User: An arginine on one of the target's helices is modelled hydrogen-bonding to the backbone of a nanobody loop. The target is a contact-dependent growth inhibition system immunity protein from Streptomycetaceae.

Target sequence: MASPDGRPTRLVATAHALRRRPIGELTVEDMRLLIGQDVGLPQLLPLALNVLRDNPMAEGDMYEGDLLAAVLTRSPAVWATPSGLGPELRAIVSELTDLPPGLQQKVERFLTS

Starting nanobody: QVQLQESGGGLVQAGGSLRLSCAASGRTSSIIGIGWFRQAPGKEREFVAAILRKLRSTKYVDSVKGRFTISRDNSKNTVYLEMNSLKPEDTAVYYCGALTPYGTSLYEPSSLGYWGQGTQVTVSS

Co-folded model of the target and the binder:
Amino acid sequence: MASPDGRPTRLVATAHALRRRPIGELTVEDMRLLIGQDVGLPQLLPLALNVLRDNPMAEGDMYEGDLLAAVLTRSPAVWATPSGLGPELRAIVSELTDLPPGLQQKVERFLTS
Amino acid sequence: QVQLQESGGGLVQAGGSLRLSCAASGRTSSIIGIGWFRQAPGKEREFVAAILRKLRSTKYVDSVKGRFTISRDNSKNTVYLEMNSLKPEDTAVYYCGALTPYGTSLYEPSSLGYWGQGTQVTVSS
């Protein structure tokens, strides 16, 4: 997305810079930001799921569980790809309890839609 | 890997009550949720109610809201459907089905990987 004067917005410029870094150097916040913008999903979603498997409530810079929220809100087409990622994410979130209401609603939509 | 067995069906007069049970065995930890469905002769299998295993969130088809209650026994791998104020149009074979990570929707029969053999519910006038 670009600002009205044609220059990249700060969010777009940051995402572009992060794409040039080795994937092994990305933080939870880097993944949250890039995944939220649909950037590098084939490479980043497996890495994010590894993080979420160990800590489903992993937190970037926004709030506890913000990585999970970014992952859960990808379009259905992302999970229809025969990558095994959909089943893995369903397995991870099906064990969760006591979630904040907003995150719980996202999990429920993901598991039932 | 997952086996489901329904019980509790029978013949009841309109206005009566029944409780159906869906006992799960095998790899029950893979179950995301259990749904109840019903099929009347000559009709497609339709969604009735569902419950998620861990979150315990429930969903009902509009025609049964306020009359049916789905619940889960924490000490057993059993889901119940309490059916009150039964009507002749509730007559059907009732099936329970299980959603696992490889399915996509608890509300669509084609998405469920495991089914019981069904239990007949007949509501007479």

How do they fit together?

Expert: All structures and outcomes here come from computation, with nothing measured. Numbering sequentially along each chain, that arginine is target Arg90, and it bonds to the backbone of Pro101 and Gly103 in the binder's CDR3. CDR1 rests against it too, while CDR2 forms salt bridges with target Glu95 and reaches across to target Val107 and Glu108.

User: What happens with Lys54Tyr, Pro101Val and Tyr107Gln in the binder?

Expert: This mutant is predicted to bind far worse, so the start remains the working design. Lys54 in CDR2 forms a salt bridge with target Glu95, Pro101 lies against target Pro87 and Ala91, and Tyr107 against target Thr112. No reliable pose emerges, and the effects of the three mutations cannot be separated.

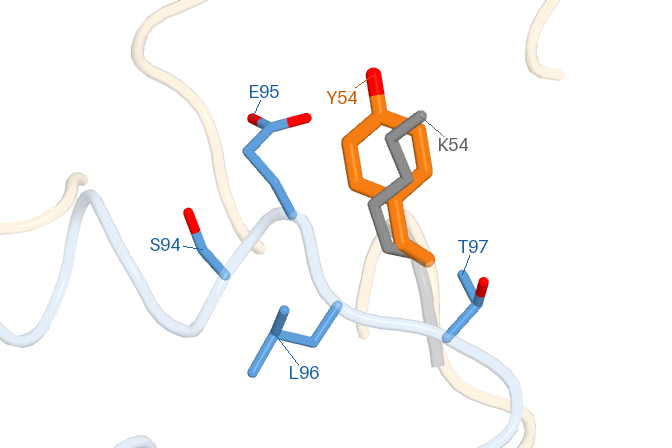
Lys54Tyr laid onto the earlier pose, with the old side chain gray, the new one orange, and target Ser94, Glu95, Leu96 and Thr97 blue. These views use one predicted model apiece and draw its polar contacts as dashes; some don't hold up in repeat predictions, and the text doesn't count them.

User: And Thr104Arg?

Expert: It is predicted to improve binding and enters the working design. Both side chains at this CDR3 position only graze the target around Arg90 and Leu111. The gains lie nearby: binder Leu99 packs against target Leu111, binder Ser105 against target Thr112, and binder Leu106 forms a backbone hydrogen bond with target Leu111. Arginine may therefore help indirectly, by settling the loop.

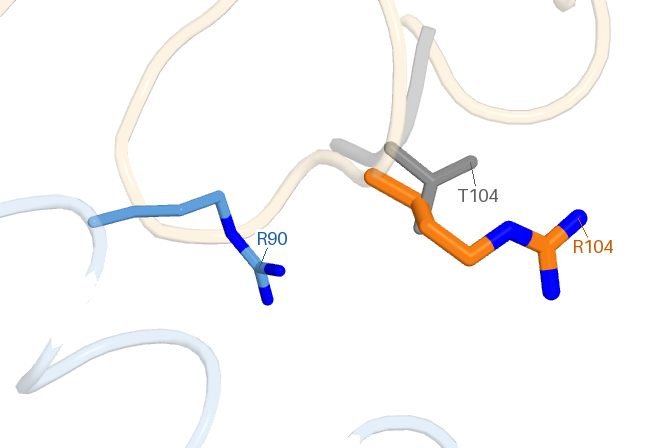
Thr104Arg with target Arg90.

User: What about Arg104Glu?

Expert: That is predicted to destabilize the complex severely, so arginine stays. Its light contacts explain little, and the mutant has no dependable pose. A negative charge may disturb the loop or suit this acidic target poorly.

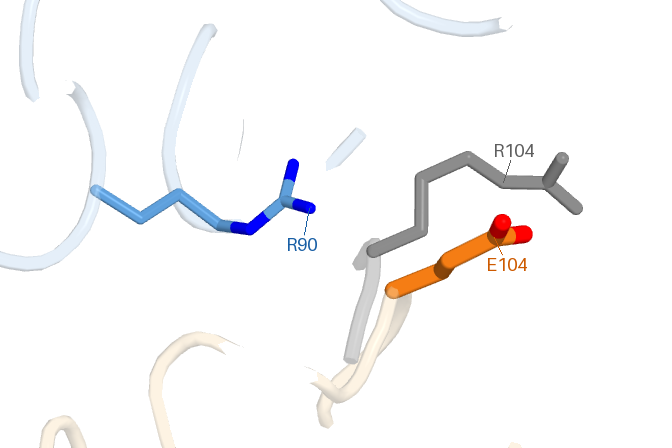
Arg104Glu with target Arg90.

User: How do Leu52Asn, Tyr102Val and Leu106Phe fare?

Expert: Together they are predicted to impair binding greatly and are dropped. Leu52 in CDR2 sits against target Leu111, Tyr102 covers target Pro87, and Leu106 supplies the backbone bond. A polar asparagine and the loss of a ring against proline could both weaken nonpolar packing, but the mutant's placement is too uncertain to tell.

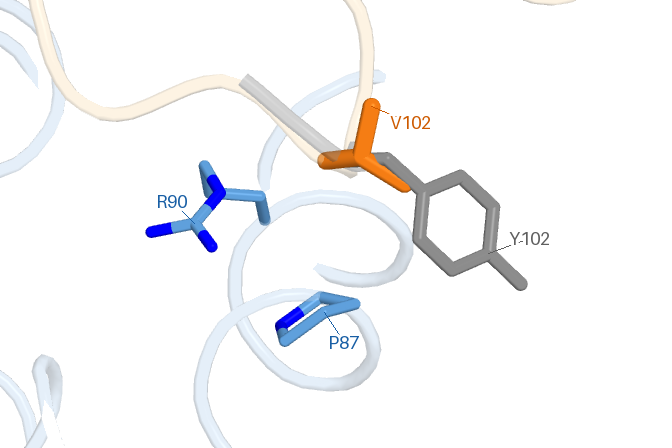
Tyr102Val laid onto the earlier pose, with target Pro87 and Arg90.

User: Leu55Val, Tyr102Arg and Arg104Pro?

Expert: The combination is predicted to bind much worse, with no convincing pose. In the working design, CDR2's Leu55 nestles among target Leu96, Thr97, Leu99, Gln104 and Val107. Valine has less reach, arginine removes the ring beside target Pro87, and proline constrains CDR3. Any of these could contribute.

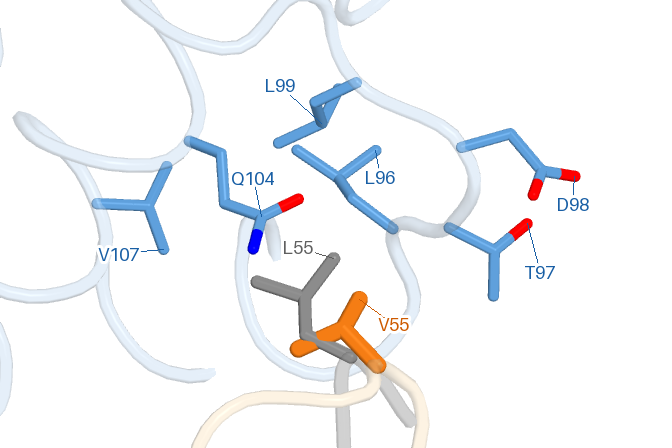
Leu55Val laid onto the earlier pose, with target Leu96, Thr97, Leu99, Gln104 and Val107.

User: What does Pro101Thr do alone?

Expert: It is predicted to destabilize the complex sharply. Pro101 fits against target Pro87 and Ala91 while its backbone bonds to target Arg90. Threonine's contacts cannot be trusted, but the proline ring plausibly provides both a nonpolar surface and the right bend for that bond.

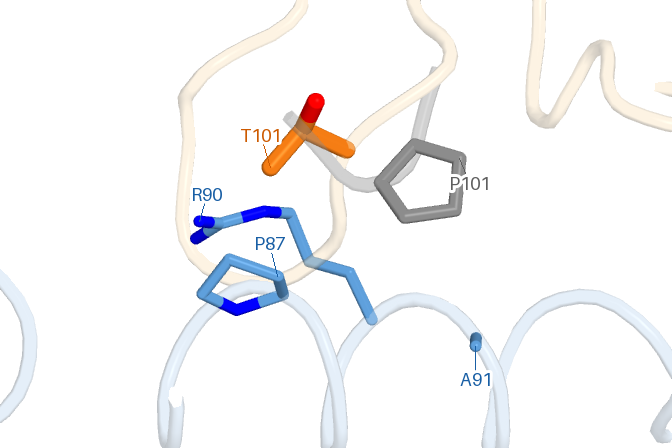
Pro101Thr laid onto the earlier pose, with target Pro87, Arg90 and Ala91.

User: And Arg53Thr, Leu55Tyr and Thr100Leu?

Expert: These are predicted to impair binding heavily, leaving the pose unresolved. The mutant gives up Arg53's salt bridge to target Glu95 and puts a bulky ring where Leu55 fits. Thr100 in CDR3 only brushes target Arg90, although that does not rule out its mutation as a cause.

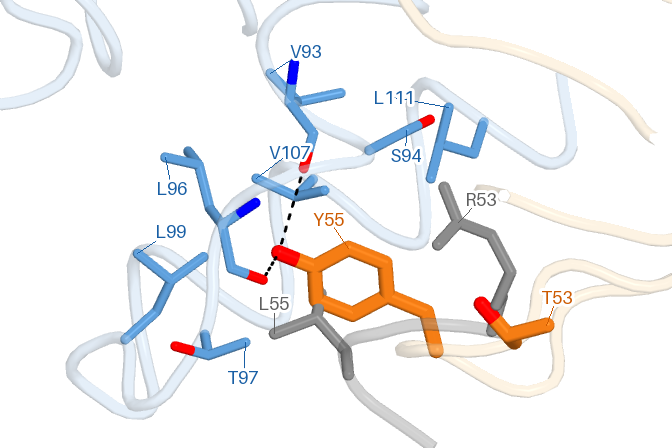
Leu55Tyr and Arg53Thr with target residues including Ser94, Leu96, Thr97 and Val107.

User: What about Ser105Arg?

Expert: This mutant is predicted to bind far worse. Ser105 in CDR3 sits against target Thr112 and hydrogen-bonds to its backbone. Arginine may be too large for that spot, though there is no reliable pose to confirm crowding.

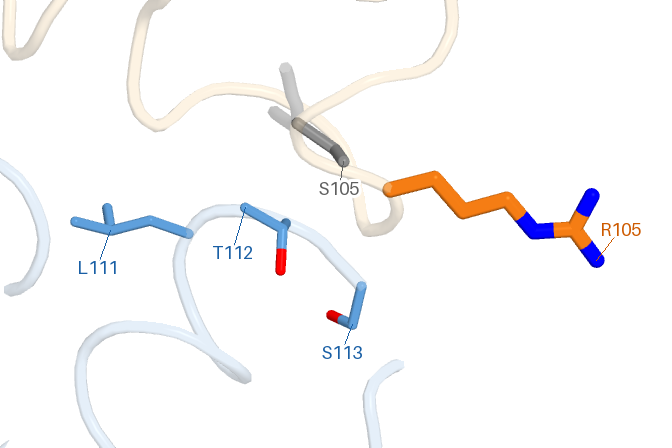
Ser105Arg laid onto the earlier pose, with target Leu111, Thr112 and Ser113.

User: And Ser105Gly?

Expert: Predicted binding is essentially unchanged, and the working design keeps serine. Glycine loses the hydrogen bond and just skims target Leu111, Thr112 and Ser113, while binder Leu55 loses contact with target Thr97 and Leu99. Small size thus seems to matter more here than the hydroxyl.

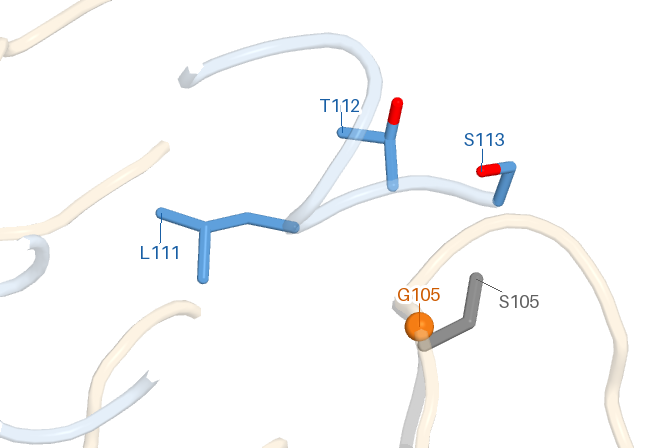
Ser105Gly with target Leu111, Thr112 and Ser113.

User: How does Leu52Val fare?

Expert: It is predicted to destabilize the complex greatly, and the binder cannot be placed with confidence. Valine is still nonpolar, but it is shorter and branches nearer the backbone, so it may fail to reach target Leu111 as leucine does.

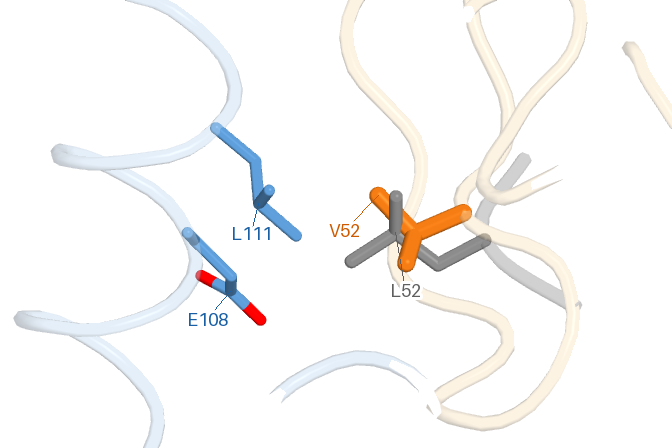
Leu52Val with target Glu108 and Leu111.

User: Leu106Tyr?

Expert: Tyrosine is predicted to impair binding severely, with no settled pose. Leu106 bonds to target Leu111 through its backbone, which tyrosine could also do in principle. Perhaps the larger side chain prevents the loop from lying in the same way.

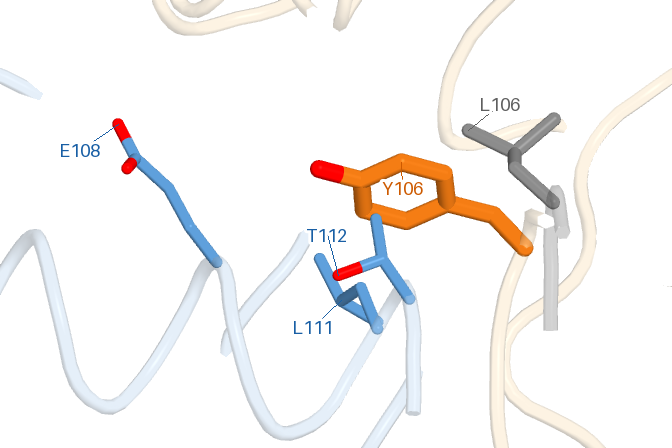
Leu106Tyr laid onto the earlier pose, with target Glu108, Leu111 and Thr112.

User: What comes of Ile32Pro, Gly103Pro and Ser105Leu?

Expert: The mutant is predicted to bind much worse, and its contacts are uncertain. Ile32 in CDR1 rests on target Arg90, Ser94 and Leu111, and Gly103 bonds to that same arginine. Prolines could distort both loops, while leucine could crowd target Thr112. None of these effects is isolated.

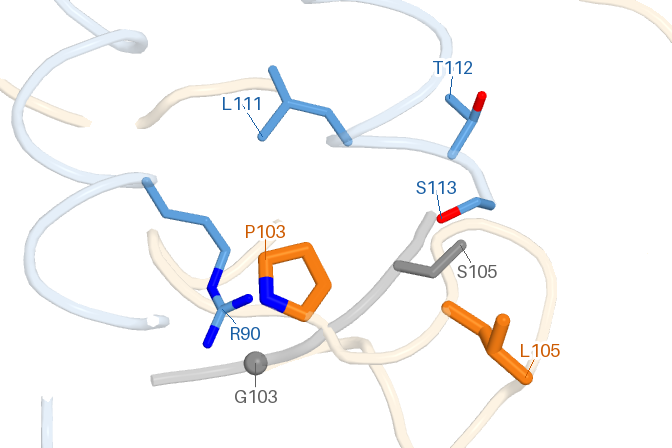
Ser105Leu and Gly103Pro laid onto the earlier pose, with target Arg90, Leu111, Thr112 and Ser113.

User: And Leu55His, Tyr102Lys and Leu106Ala?

Expert: This set is predicted to bind worse and is not kept. The binder adopts a different pose. His55 leaves leucine's niche and merely grazes target Glu95, Lys102 trades target Pro87 for target Glu59 and the backbone of Gly60, and Ala106 makes no lasting contact. The new contacts apparently do not repay the lost ones.

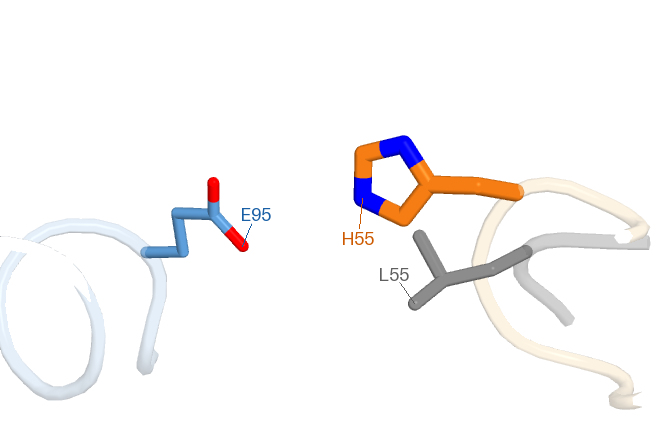
Leu55His with target Glu95, the old binder laid onto the new pose.

User: What about Leu106Met?

Expert: Methionine is predicted to destabilize the complex markedly and yields no trustworthy pose. The original backbone bond to target Leu111 does not explain this. Since tyrosine also fares badly, leucine's compact, branched shape may be what supports the loop.

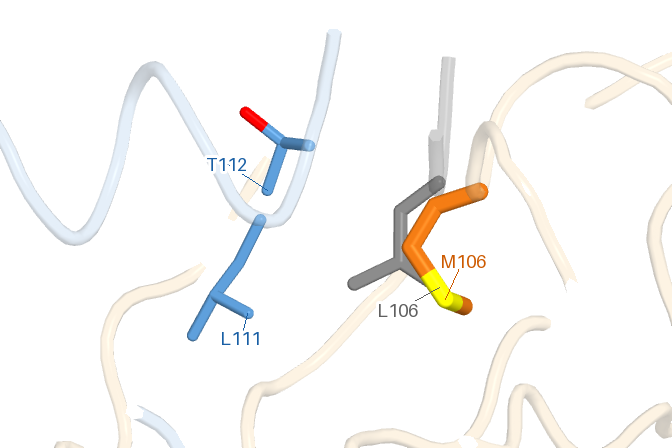
Leu106Met with target Leu111 and Thr112.

User: Ile32Leu?

Expert: It is predicted to impair binding greatly, leaving the placement in doubt. The two side chains are isomers, so the fit against target Arg90, Ser94 and Leu111 probably depends on isoleucine's shape as well as its hydrophobicity.

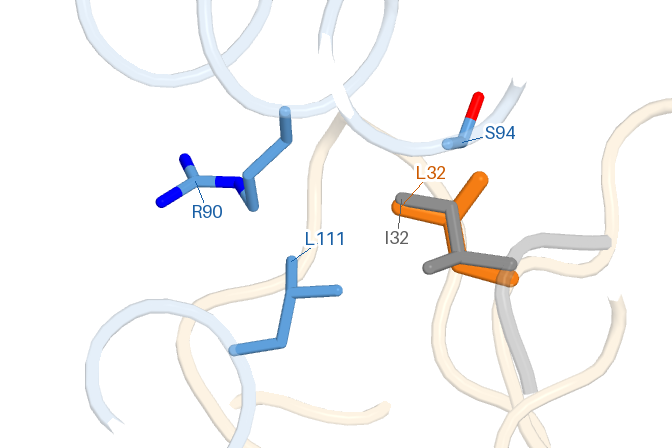
Ile32Leu with target Arg90, Ser94 and Leu111.

User: How about Thr100Asn, Ser105Gln and Tyr107Asn?

Expert: That mutant is predicted to bind far worse, without a credible pose. Ser105 and Tyr107 both meet target Thr112, so enlarging one and shrinking the other could spoil that patch. The mutation at Thr100, which lightly touches target Arg90, may also contribute.

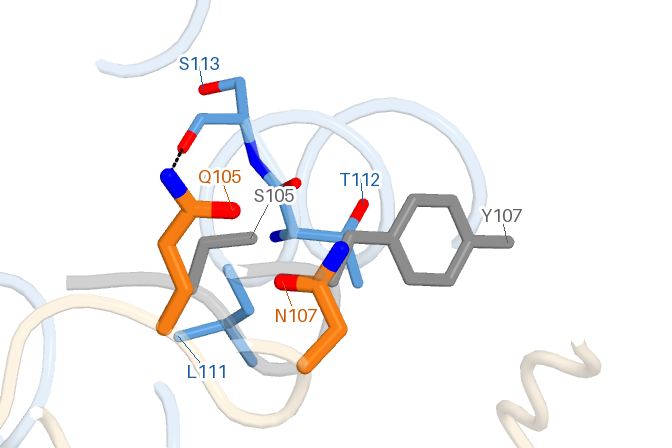
Ser105Gln and Tyr107Asn with target Leu111, Thr112 and Ser113.

User: And Pro101Val, Arg104Lys and Leu106Pro?

Expert: They are predicted to destabilize the complex severely, and no clear pose results. Lysine preserves the charge, but valine removes the ring beside target Pro87, and Pro106 lacks the amide hydrogen that may serve the bond to target Leu111. Lysine's own effect remains unknown.

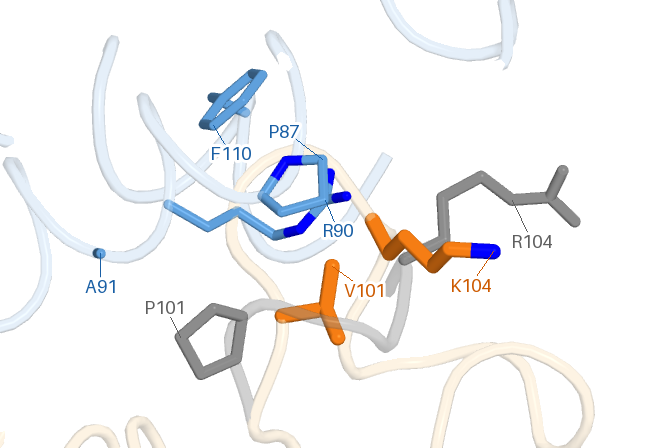
Pro101Val and Arg104Lys laid onto the earlier pose, with target Pro87, Arg90, Ala91 and Phe110.

User: What does Ile34Val do?

Expert: It is predicted to stabilize the complex and joins Arg104 in the working design. Neither residue at this CDR1 position touches the target consistently. In CDR2, the backbone of Arg56 gains a hydrogen bond to target Gln104 as Ser57 loses one. Altered packing inside the nanobody may be responsible, but the contacts alone do not explain the gain.

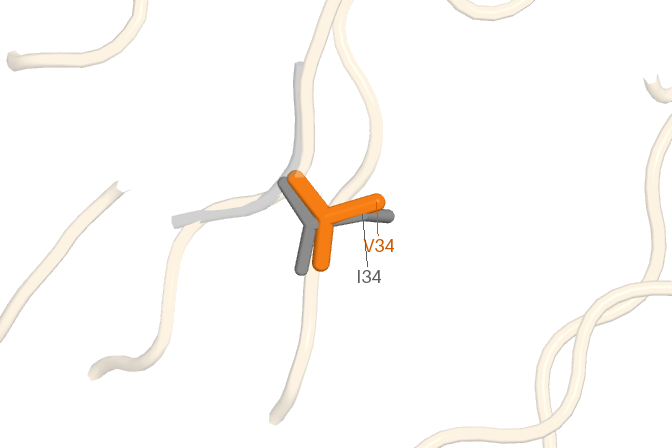
Ile34Val, with no target residue near enough to draw.

User: Gly33Ala, Ser57Thr and Gly113Ala?

Expert: This mutant is predicted to bind better and becomes the working design. Thr57 retains serine's hydrogen bond and packing with target Glu108, while positions 33 in CDR1 and 113 in CDR3 have no steady target contact before or after. Binder Leu52 and Lys59 gain packing on target Thr112, and binder Lys54 on target Ser94. Meanwhile, binder Ile32 loses target Leu111, and binder Leu55 loses target Leu96 and Thr97. Replacing glycines may stiffen the loops, but no single mutation can take the credit.

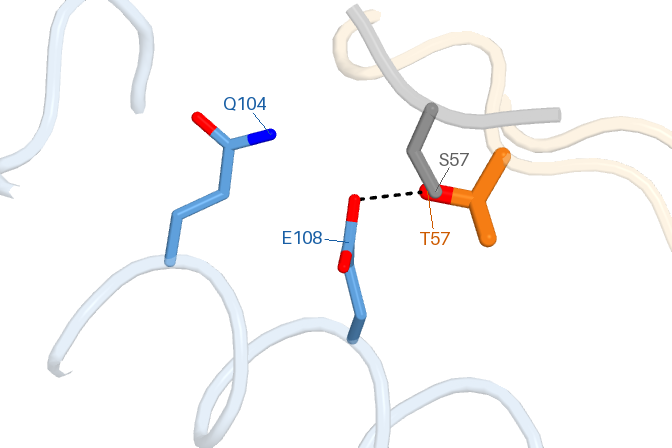
Ser57Thr with target Gln104 and Glu108.

User: Which design is best overall?

Expert: The one carrying Gly33Ala, Ile34Val, Ser57Thr, Thr104Arg and Gly113Ala. It is predicted to bind far better than the start, with a confidently modelled interface.

Final sequence: QVQLQESGGGLVQAGGSLRLSCAASGRTSSIIAVGWFRQAPGKEREFVAAILRKLRTTKYVDSVKGRFTISRDNSKNTVYLEMNSLKPEDTAVYYCGALTPYGRSLYEPSSLAYWGQGTQVTVSS

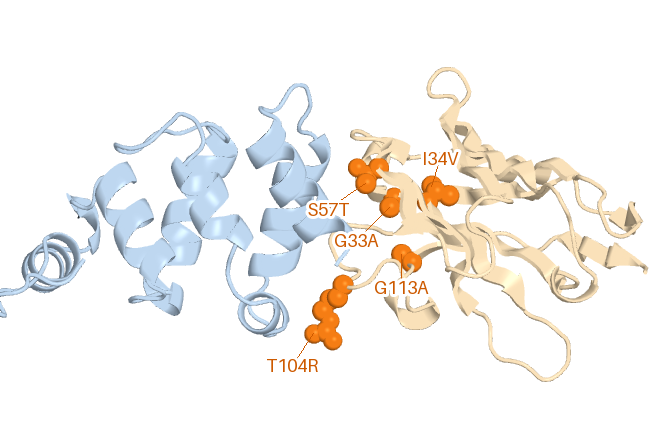
The whole final complex, with the target pale blue, the binder pale orange and side chains that differ from the start as orange spheres.

User: So what does this target want from a binder?

Expert: The predictions favor closely fitted nonpolar side chains against its helices: binder Ile32 on target Arg90 and Ser94, Leu52 on target Leu111 and Thr112, Leu55 on target Gln104 and Val107, and the rings of Pro101 and Tyr102 on target Pro87. Binder Leu106 and Tyr107 also cover target Thr112.

The favored polar contacts pair basic Arg53 and Lys54 with target Glu95, a small hydroxyl side chain at binder position 57 with target Glu108, and the CDR3 backbone with target Arg90. Evidence for binder positions 53, 54, 55, 57, 102, 103 and 107 is less direct, because they change only in combinations.

Within the binder, the predictions favor arginine at 104 and a small residue at 105. They disfavor glutamate at 104, bulk at 105, replacing Pro101, and even conservative swaps at Ile32, Leu52 and Leu106. The predicted gains come from keeping those core side chains and adjusting residues beside or behind them.